Fitting a nanobody to an acidic loop of DotH

A glutamate heads a run of three acidic residues on a loop of DotH, a type IV secretion protein and the target of this nanobody. All structures and binding effects here come from computational prediction, not from laboratory measurement.

Target sequence: MIRDYRRRVDESQKAAAMPPSGFRARPISDSVRMSLKSNQALQTLYTTPNTVSVMAFYDRTGKAWPIASFVVGRADSFQVYALQEGSNQIAVTPLVTHGYSNLIISLVEEDRPIVINLETSDTKTHFRRDITVEGYGPNAAVSPTEVSVKEPPSNGTMMAFAQGADLPRSAIKLRTSDSNVEAWLLDGAYYLRTSDTYTSPSPQAMLTGPGGVHAVKIKPSPVVLISRNGTISRVRISQ

Starting nanobody: DVQLQASGGGSVQAGGSLRLSCVASQNILDFNSMGWYRQVPGSQRERVALIGQLFTKYAGSVEGRFTISRDNAKNSIYLQMNNLKPEDSAVYYCRAKFGGEYWGQGTQVTVSS

Co-folded model of the target and the binder:
Amino acid sequence: MIRDYRRRVDESQKAAAMPPSGFRARPISDSVRMSLKSNQALQTLYTTPNTVSVMAFYDRTGKAWPIASFVVGRADSFQVYALQEGSNQIAVTPLVTHGYSNLIISLVEEDRPIVINLETSDTKTHFRRDITVEGYGPNAAVSPTEVSVKEPPSNGTMMAFAQGADLPRSAIKLRTSDSNVEAWLLDGAYYLRTSDTYTSPSPQAMLTGPGGVHAVKIKPSPVVLISRNGTISRVRISQ
Amino acid sequence: DVQLQASGGGSVQAGGSLRLSCVASQNILDFNSMGWYRQVPGSQRERVALIGQLFTKYAGSVEGRFTISRDNAKNSIYLQMNNLKPEDSAVYYCRAKFGGEYWGQGTQVTVSS
Repeated sequence: MIRDYRRRVDESQKAAAMPPSGFRARPISDSVRMSLKSNQALQTLYTTPNTVSVMAFYDRTGKAWPIASFVVGRADSFQVYALQEGSNQIAVTPLVTHGYSNLIISLVEEDRPIVINLETSDTKTHFRRDITVEGYGPNAAVSPTEVSVKEPPSNGTMMAFAQGADLPRSAIKLRTSDSNVEAWLLDGAYYLRTSDTYTSPSPQAMLTGPGGVHAVKIKPSPVVLISRNGTISRVRISQ
Repeated sequence: DVQLQASGGGSVQAGGSLRLSCVASQNILDFNSMGWYRQVPGSQRERVALIGQLFTKYAGSVEGRFTISRDNAKNSIYLQMNNLKPEDSAVYYCRAKFGGEYWGQGTQVTVSS
């Protein structure tokens, strides 16, 4: 099941690497923030035959926000499913070449639904859309820092560490005392990757990437503090 | 208008097990989520476990020892509590999220050392 999901993502990424043409949809992978207080924040997910579009939901602390339920308006036009039990991710593929519908998603512990417009497009397709919902989900981290430091969207280095892929060749992997925290030395700074809430020392930069995983840039430190399930843990970093 | 009836509490020695049940007055498939909360006198209620159609979540203090489950046909959820500790002693409440919050009457769990 997880292997099937990864294979589908890999195939979509290969399609996105093909030269653009007037007859091939342009792939989009993006991150958006959403407030449920506005009631007017409608988003459109563009889909294309032969591809799978994935939406992933996160809370303001960067933790996965599980889906409680969903309803698709035209089930004969769009196939929609959760990728696995407990998932914050929903997959959509069109069953028709010119489809329009909507998708109503309820997140766990949130009464107000999210409404997503679904459209089959010839010109663009979402391979992945990460949605950060303003609020605290059932997995929310409780942290003294509570603040996510924003980075420019074009920052490839911080995003590479958040994704754990295409790392700079000069990055040196460091040892940590906690397998949930990875660390690298690059250009005199430590870069950390973790799904746990980062607490201390004060970050120079922080980015939350796909999957709710944090990349954190700090001055070199032999110890950092993270919060996991409300418990502060010390993580030792060594070369 | 949603009614929840919790049962299954009692007294047990440390290391023992108990199974809590909660029956809803309507189809639990309609609920956003259901869960178990617990409270000791003088403290706020704390979430112990949460369950929906697509996910489960546990408090860190009970993970690995407690298991939440649901039976849609019986409109029920359950909490299997294993390896109970004195700090698990509390009144346990069933809760449903459905356009608001609905609470069952509590059931007392007492774990003696």

Numbering runs sequentially along each chain and follows no antibody scheme. At the start, that glutamate, DotH's Glu109, is met by the binder's Asn32, Ser33, Leu50, Arg95 and Lys97. Each design is compared with its parent sequence, the best one so far.

1. Consider Asn32Phe. Does it raise, lower, or preserve predicted binding? It lowers it. In CDR1, Asn32 hydrogen-bonds to the backbone of DotH's Leu107, Glu109 and Glu110 and rests against Val108. A phenyl ring cannot make those bonds, which may be why no reliable pose emerges.

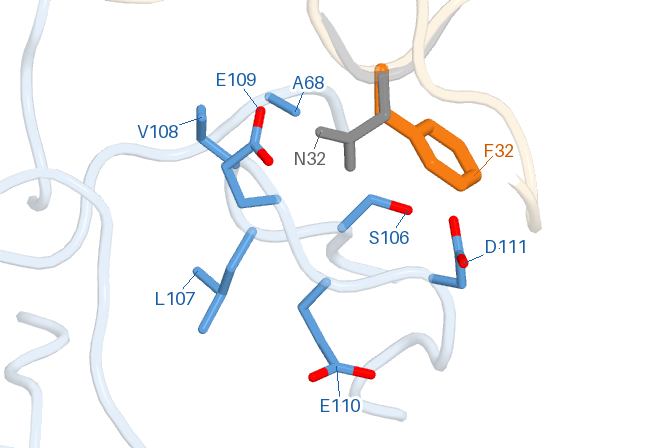
Asn32Phe laid onto the parent pose near Leu107, Glu109 and Glu110, with the old side chain gray, the new one orange and target residues blue. Each close-up shows one of several predicted models, with close polar atoms joined by dashes; some don't hold up in repeat predictions, and the text doesn't count them.

2. Do Phe98Trp and Gly100His make the binder stick better? No, predicted binding gets worse. Both original CDR3 residues only graze DotH's Asp111, and the variant has no dependable placement. Added bulk is a possible cause, but neither substitution can be singled out.

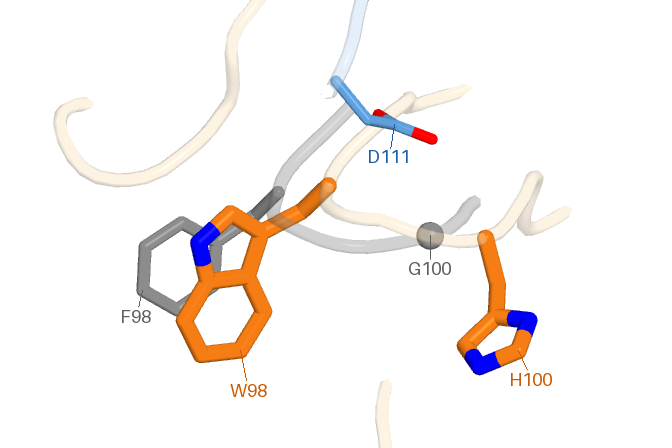
Phe98Trp and Gly100His beside DotH's Asp111.

3. Do Leu50Ile and Leu54Ile reduce predicted affinity? Yes, sharply. In CDR2, Leu50 leans on DotH's Glu109, while Leu54 pairs backbone to backbone with its Gly86. Isoleucine branches closer to the main chain and might disturb either contact, though the new pose is too uncertain to tell.

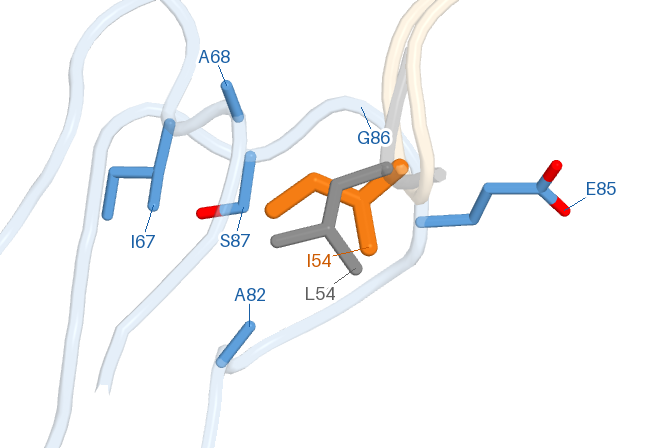
Leu54Ile overlaid on the parent pose near DotH's Ile67, Ala68 and Gly86.

4. Could Asn32Tyr cost the binder some of its grip? Yes, the modelled grip loosens greatly, leaving no convincing pose. Tyrosine can hydrogen-bond, but its hydroxyl sits beyond a large ring, probably too far out to replace asparagine's bonds to the target backbone.

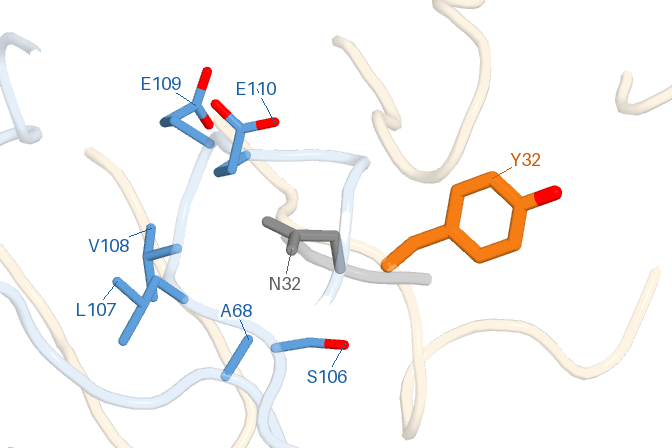
Asn32Tyr overlaid on the parent pose beside DotH's Leu107 through Glu110.

5. Quick check on Gly52Ala with Lys97Arg: gain, loss, or wash? A predicted gain, and both enter the parent sequence. The pose shifts, and Ala52 brushes DotH's Val108, where glycine had no steady contact. Arg97 keeps lysine's salt bridge to DotH's Asp111 and adds one to Glu109. This design alone cannot divide the credit.

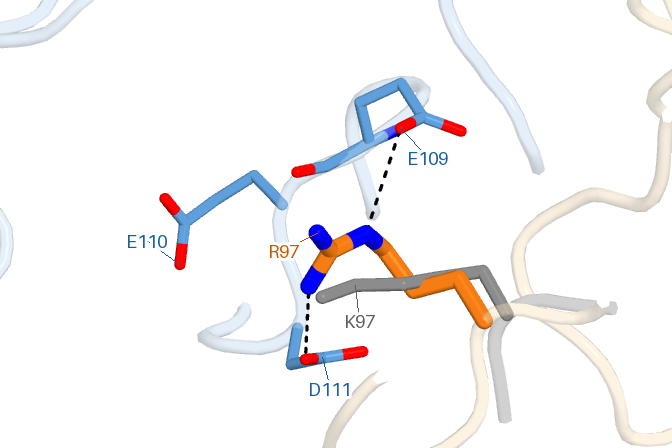
Lys97Arg beside DotH's Glu109, Glu110 and Asp111.

6. Consider Asn32Tyr in this new parent. Does predicted binding rise, fall, or hold? It falls steeply. Asn32 still ties down the same stretch of target backbone after the shift, and with tyrosine the binder again cannot be placed reliably.

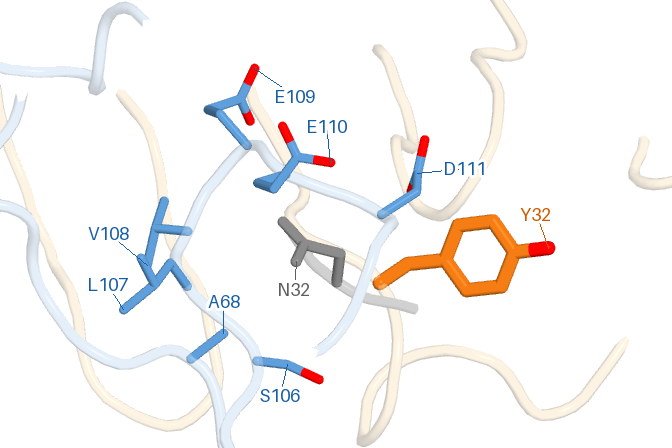
Asn32Tyr superimposed on the parent pose near DotH's Ser106 through Asp111.

7. Does going back with Arg97Lys help the binder stick? No, predicted binding stays roughly where it was, and the parent keeps arginine. The pose shifts and the bridge from position 97 to DotH's Glu109 goes, while the Asp111 bridge survives and the binder's Asn32 settles against Glu109. Only Ala52 now differs from the start, suggesting that it supplies much of the gain in design 5.

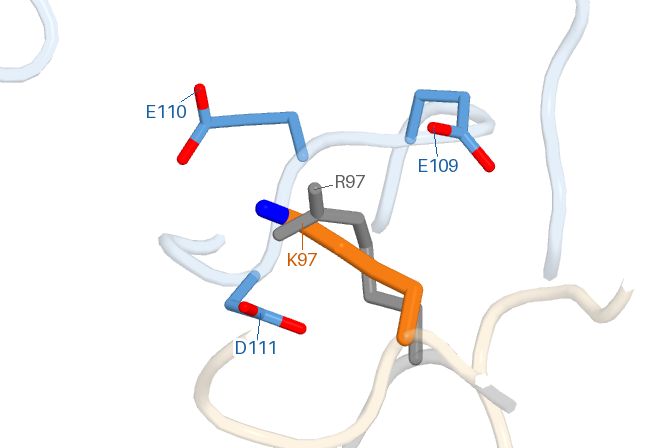
Arg97Lys next to DotH's Glu109, Glu110 and Asp111.

8. Does Gly100Val reduce the binder's expected affinity? Yes, it does. The parent's Gly100 hydrogen-bonds through its backbone to DotH's Asp111. Valine loses that bond and, in a shifted pose, touches DotH's Asn155 and Leu207. Glycine's flexibility may be what lets CDR3 turn its backbone toward the acid.

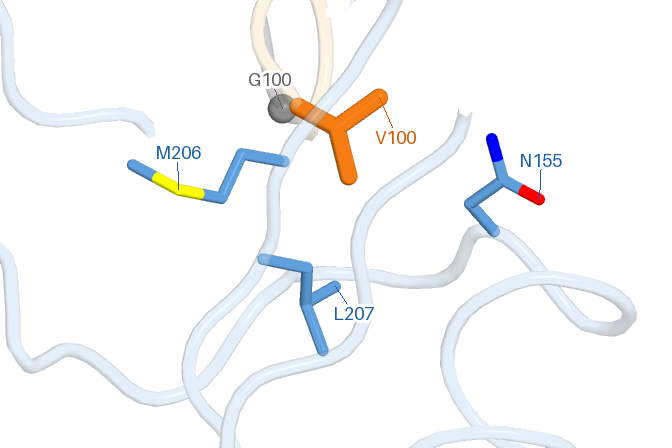
Gly100Val near DotH's Asn155, Met206 and Leu207, with the parent laid onto the new pose.

9. Could Arg97Leu loosen the grip? No, the predicted grip stays about as before, and the parent is unchanged. Leucine still lies against DotH's Glu109 and Asp111 but forms no salt bridges, and the binder's Arg47 loses its bond to the target's Pro138 backbone. Packing may matter more than charge at position 97, despite its acidic neighbors.

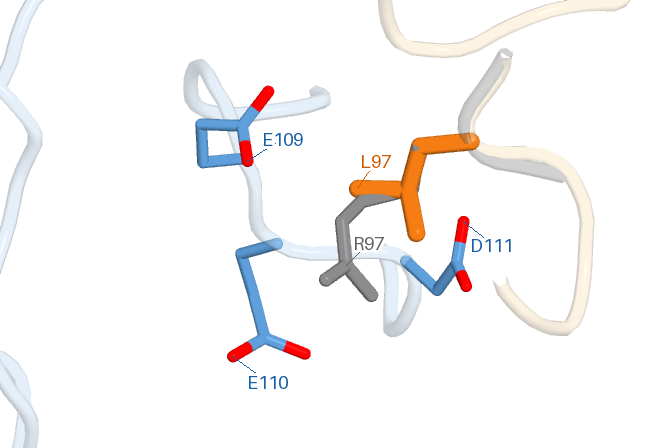
Arg97Leu beside DotH's Glu109 through Asp111, with the parent laid onto the new pose.

10. Ser33Lys with Leu50Tyr: gain, loss, or wash? A large predicted loss, with no trustworthy pose. Ser33 hydrogen-bonds to DotH's Glu109, and Leu50 sits against that glutamate and Val108. Lysine offers a complementary charge, but both replacements are larger, and either could crowd the loop.

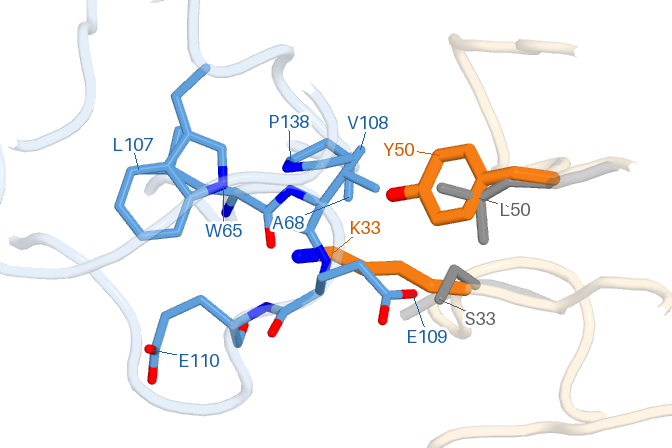
Ser33Lys and Leu50Tyr overlaid on the parent pose near DotH's Val108, Glu109 and Pro138.

11. Consider Lys57Gly. Does it raise, lower, or preserve computed binding? It raises it, so Gly57 joins the parent sequence. Lysine's hydrogen bond to DotH's Asn139 disappears and the pose shifts, shedding contacts from binder Asn32 to target Val108 and binder Phe55 to target Pro138. In exchange, the binder's Gln53 pairs backbones with DotH's Ala68 and touches Ser69, while the binder's Leu54 meets the target's Ile67. Removing the lysine plausibly frees CDR2 to settle along this strand.

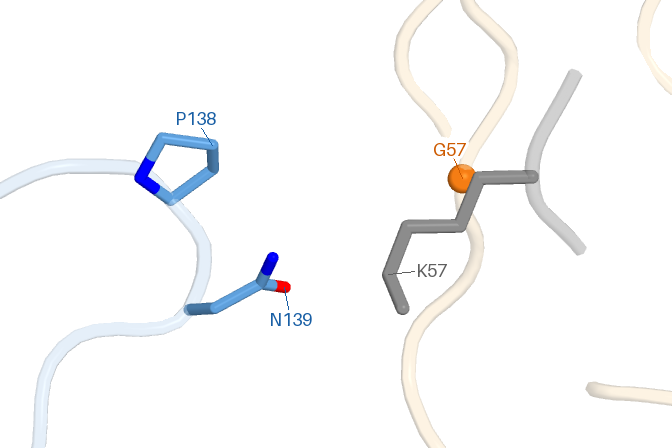
Lys57Gly beside DotH's Pro138 and Asn139.

12. Do Asn32Ser and Leu50Ile make the binder stick better? No, predicted binding is far worse, and the pose becomes uncertain. Serine may be too short to reproduce asparagine's bonds to the target backbone, and isoleucine may fit poorly against DotH's Glu109. Either or both could be responsible.

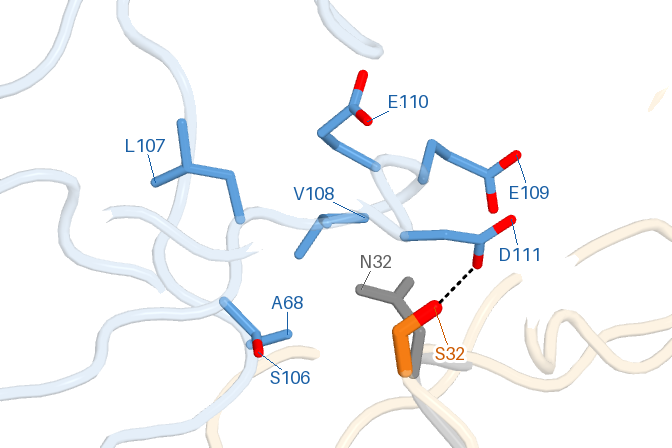
Asn32Ser near DotH's Leu107, Glu109 and Glu110.

13. Does Arg97Lys reduce affinity with Gly57 in place? No, the prediction is about level, and arginine stays. Lysine gives up the salt bridge and backbone hydrogen bond to DotH's Glu109 but still bridges to Asp111. The binder's Glu101 also no longer sits close to Glu109, so reduced repulsion may offset the loss.

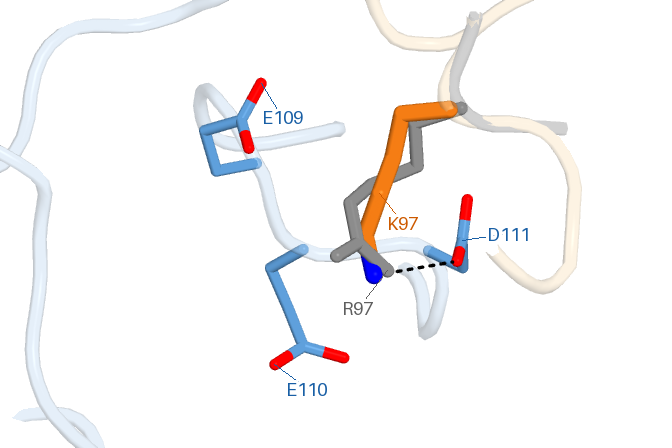
Arg97Lys alongside DotH's Glu109 through Asp111.

14. Could Ser33Thr and Phe55Tyr cost some grip? No, the modelled grip tightens, and both are carried forward. Thr33 keeps the hydrogen bond to DotH's Glu109 and adds contact with Val108, presumably through its extra methyl group. Tyr55 rests on the target's Pro66 and Val108 as phenylalanine does, while the binder's Arg97 loses its bond to the Glu109 backbone. The added packing could explain the gain, but neither substitution is tested alone.

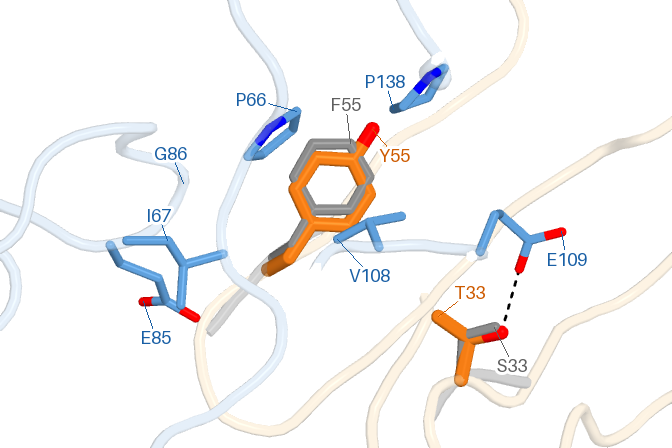
Ser33Thr and Phe55Tyr near DotH's Pro66, Val108 and Glu109.

15. Quick check on Asn32Tyr beside the new Thr33: gain, loss, or wash? A heavy predicted loss. The parent's Asn32 no longer leans on DotH's Val108, yet replacing it still leaves no credible pose. That points to its bonds with the target backbone, or its compact size, as the important feature.

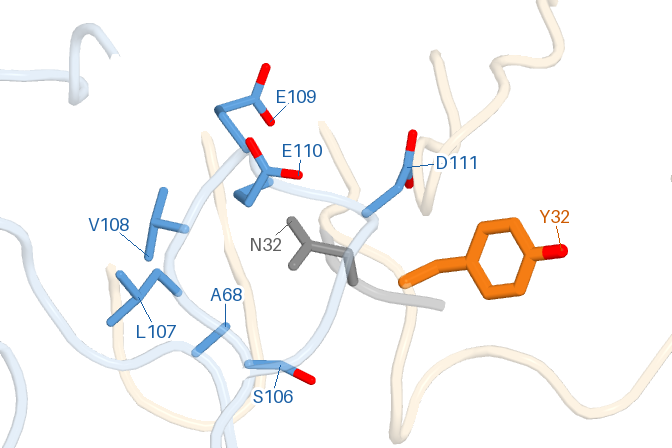
Asn32Tyr placed on the parent pose near DotH's Leu107 through Asp111.

16. Consider Tyr55Asn with Arg97Tyr. Does predicted binding rise, fall, or hold? It falls a long way. Asn55 keeps touching DotH's Pro66 and bonds to the Gly86 and Ser87 backbone, but leaves Val108. Tyr97 lies along the acidic loop without salt bridges. Elsewhere in the binder, Leu54 loses its bond to Gly86, Thr33 switches from Glu109's side chain to its backbone, and Leu50 moves from Glu109 to Val108. Since uncharged leucine is tolerated at 97 in an earlier parent, lost charge alone seems an unlikely explanation.

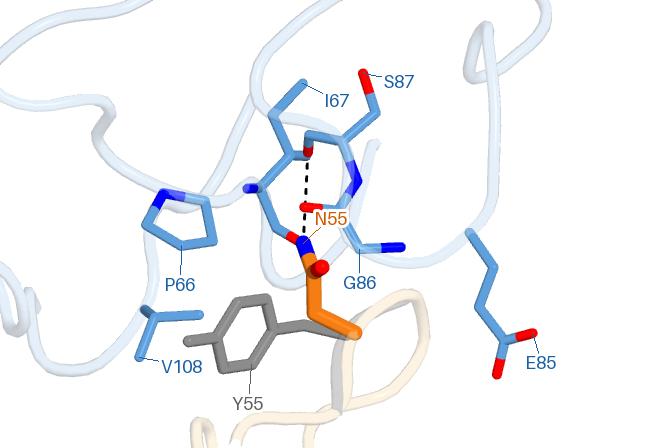
Tyr55Asn near DotH's Pro66, Gly86 and Ser87, with the parent laid onto the new pose.

The best overall is design 14, carrying Ser33Thr, Gly52Ala, Phe55Tyr, Lys57Gly and Lys97Arg. Its interface is confidently modelled, and its predicted binding is far better than the starting nanobody's.

Final sequence: DVQLQASGGGSVQAGGSLRLSCVASQNILDFNTMGWYRQVPGSQRERVALIAQLYTGYAGSVEGRFTISRDNAKNSIYLQMNNLKPEDSAVYYCRARFGGEYWGQGTQVTVSS

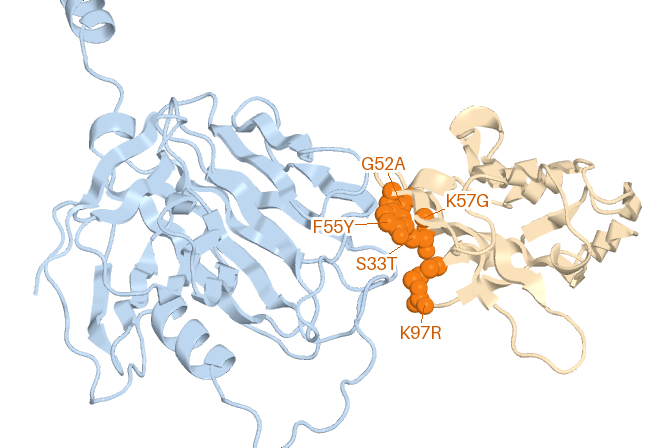
The final complex, with DotH pale blue, the nanobody pale orange and side chains that differ from the start as orange spheres.

So what does DotH want? At its acidic loop, the predictions favor compact polar side chains on the binder: Asn32 to hold the target backbone, and a small hydroxyl residue at 33 to meet Glu109. Leu50 and Arg95 also contact that glutamate, though Arg95 is never varied. Glycine is preferred over valine at 100, where the backbone reaches DotH's Asp111, while position 97 accepts arginine, lysine or leucine.

Along the target's Ala68 strand, the predictions favor a close-fitting CDR2, with alanine at 52, glycine at 57, backbone pairing through Gln53 and Leu54, and probably an aromatic ring at 55. They argue most clearly against aromatic residues at 32. On the weaker evidence of paired substitutions, they also discourage much larger side chains at 33 and 50, and isoleucine at 50 or 54.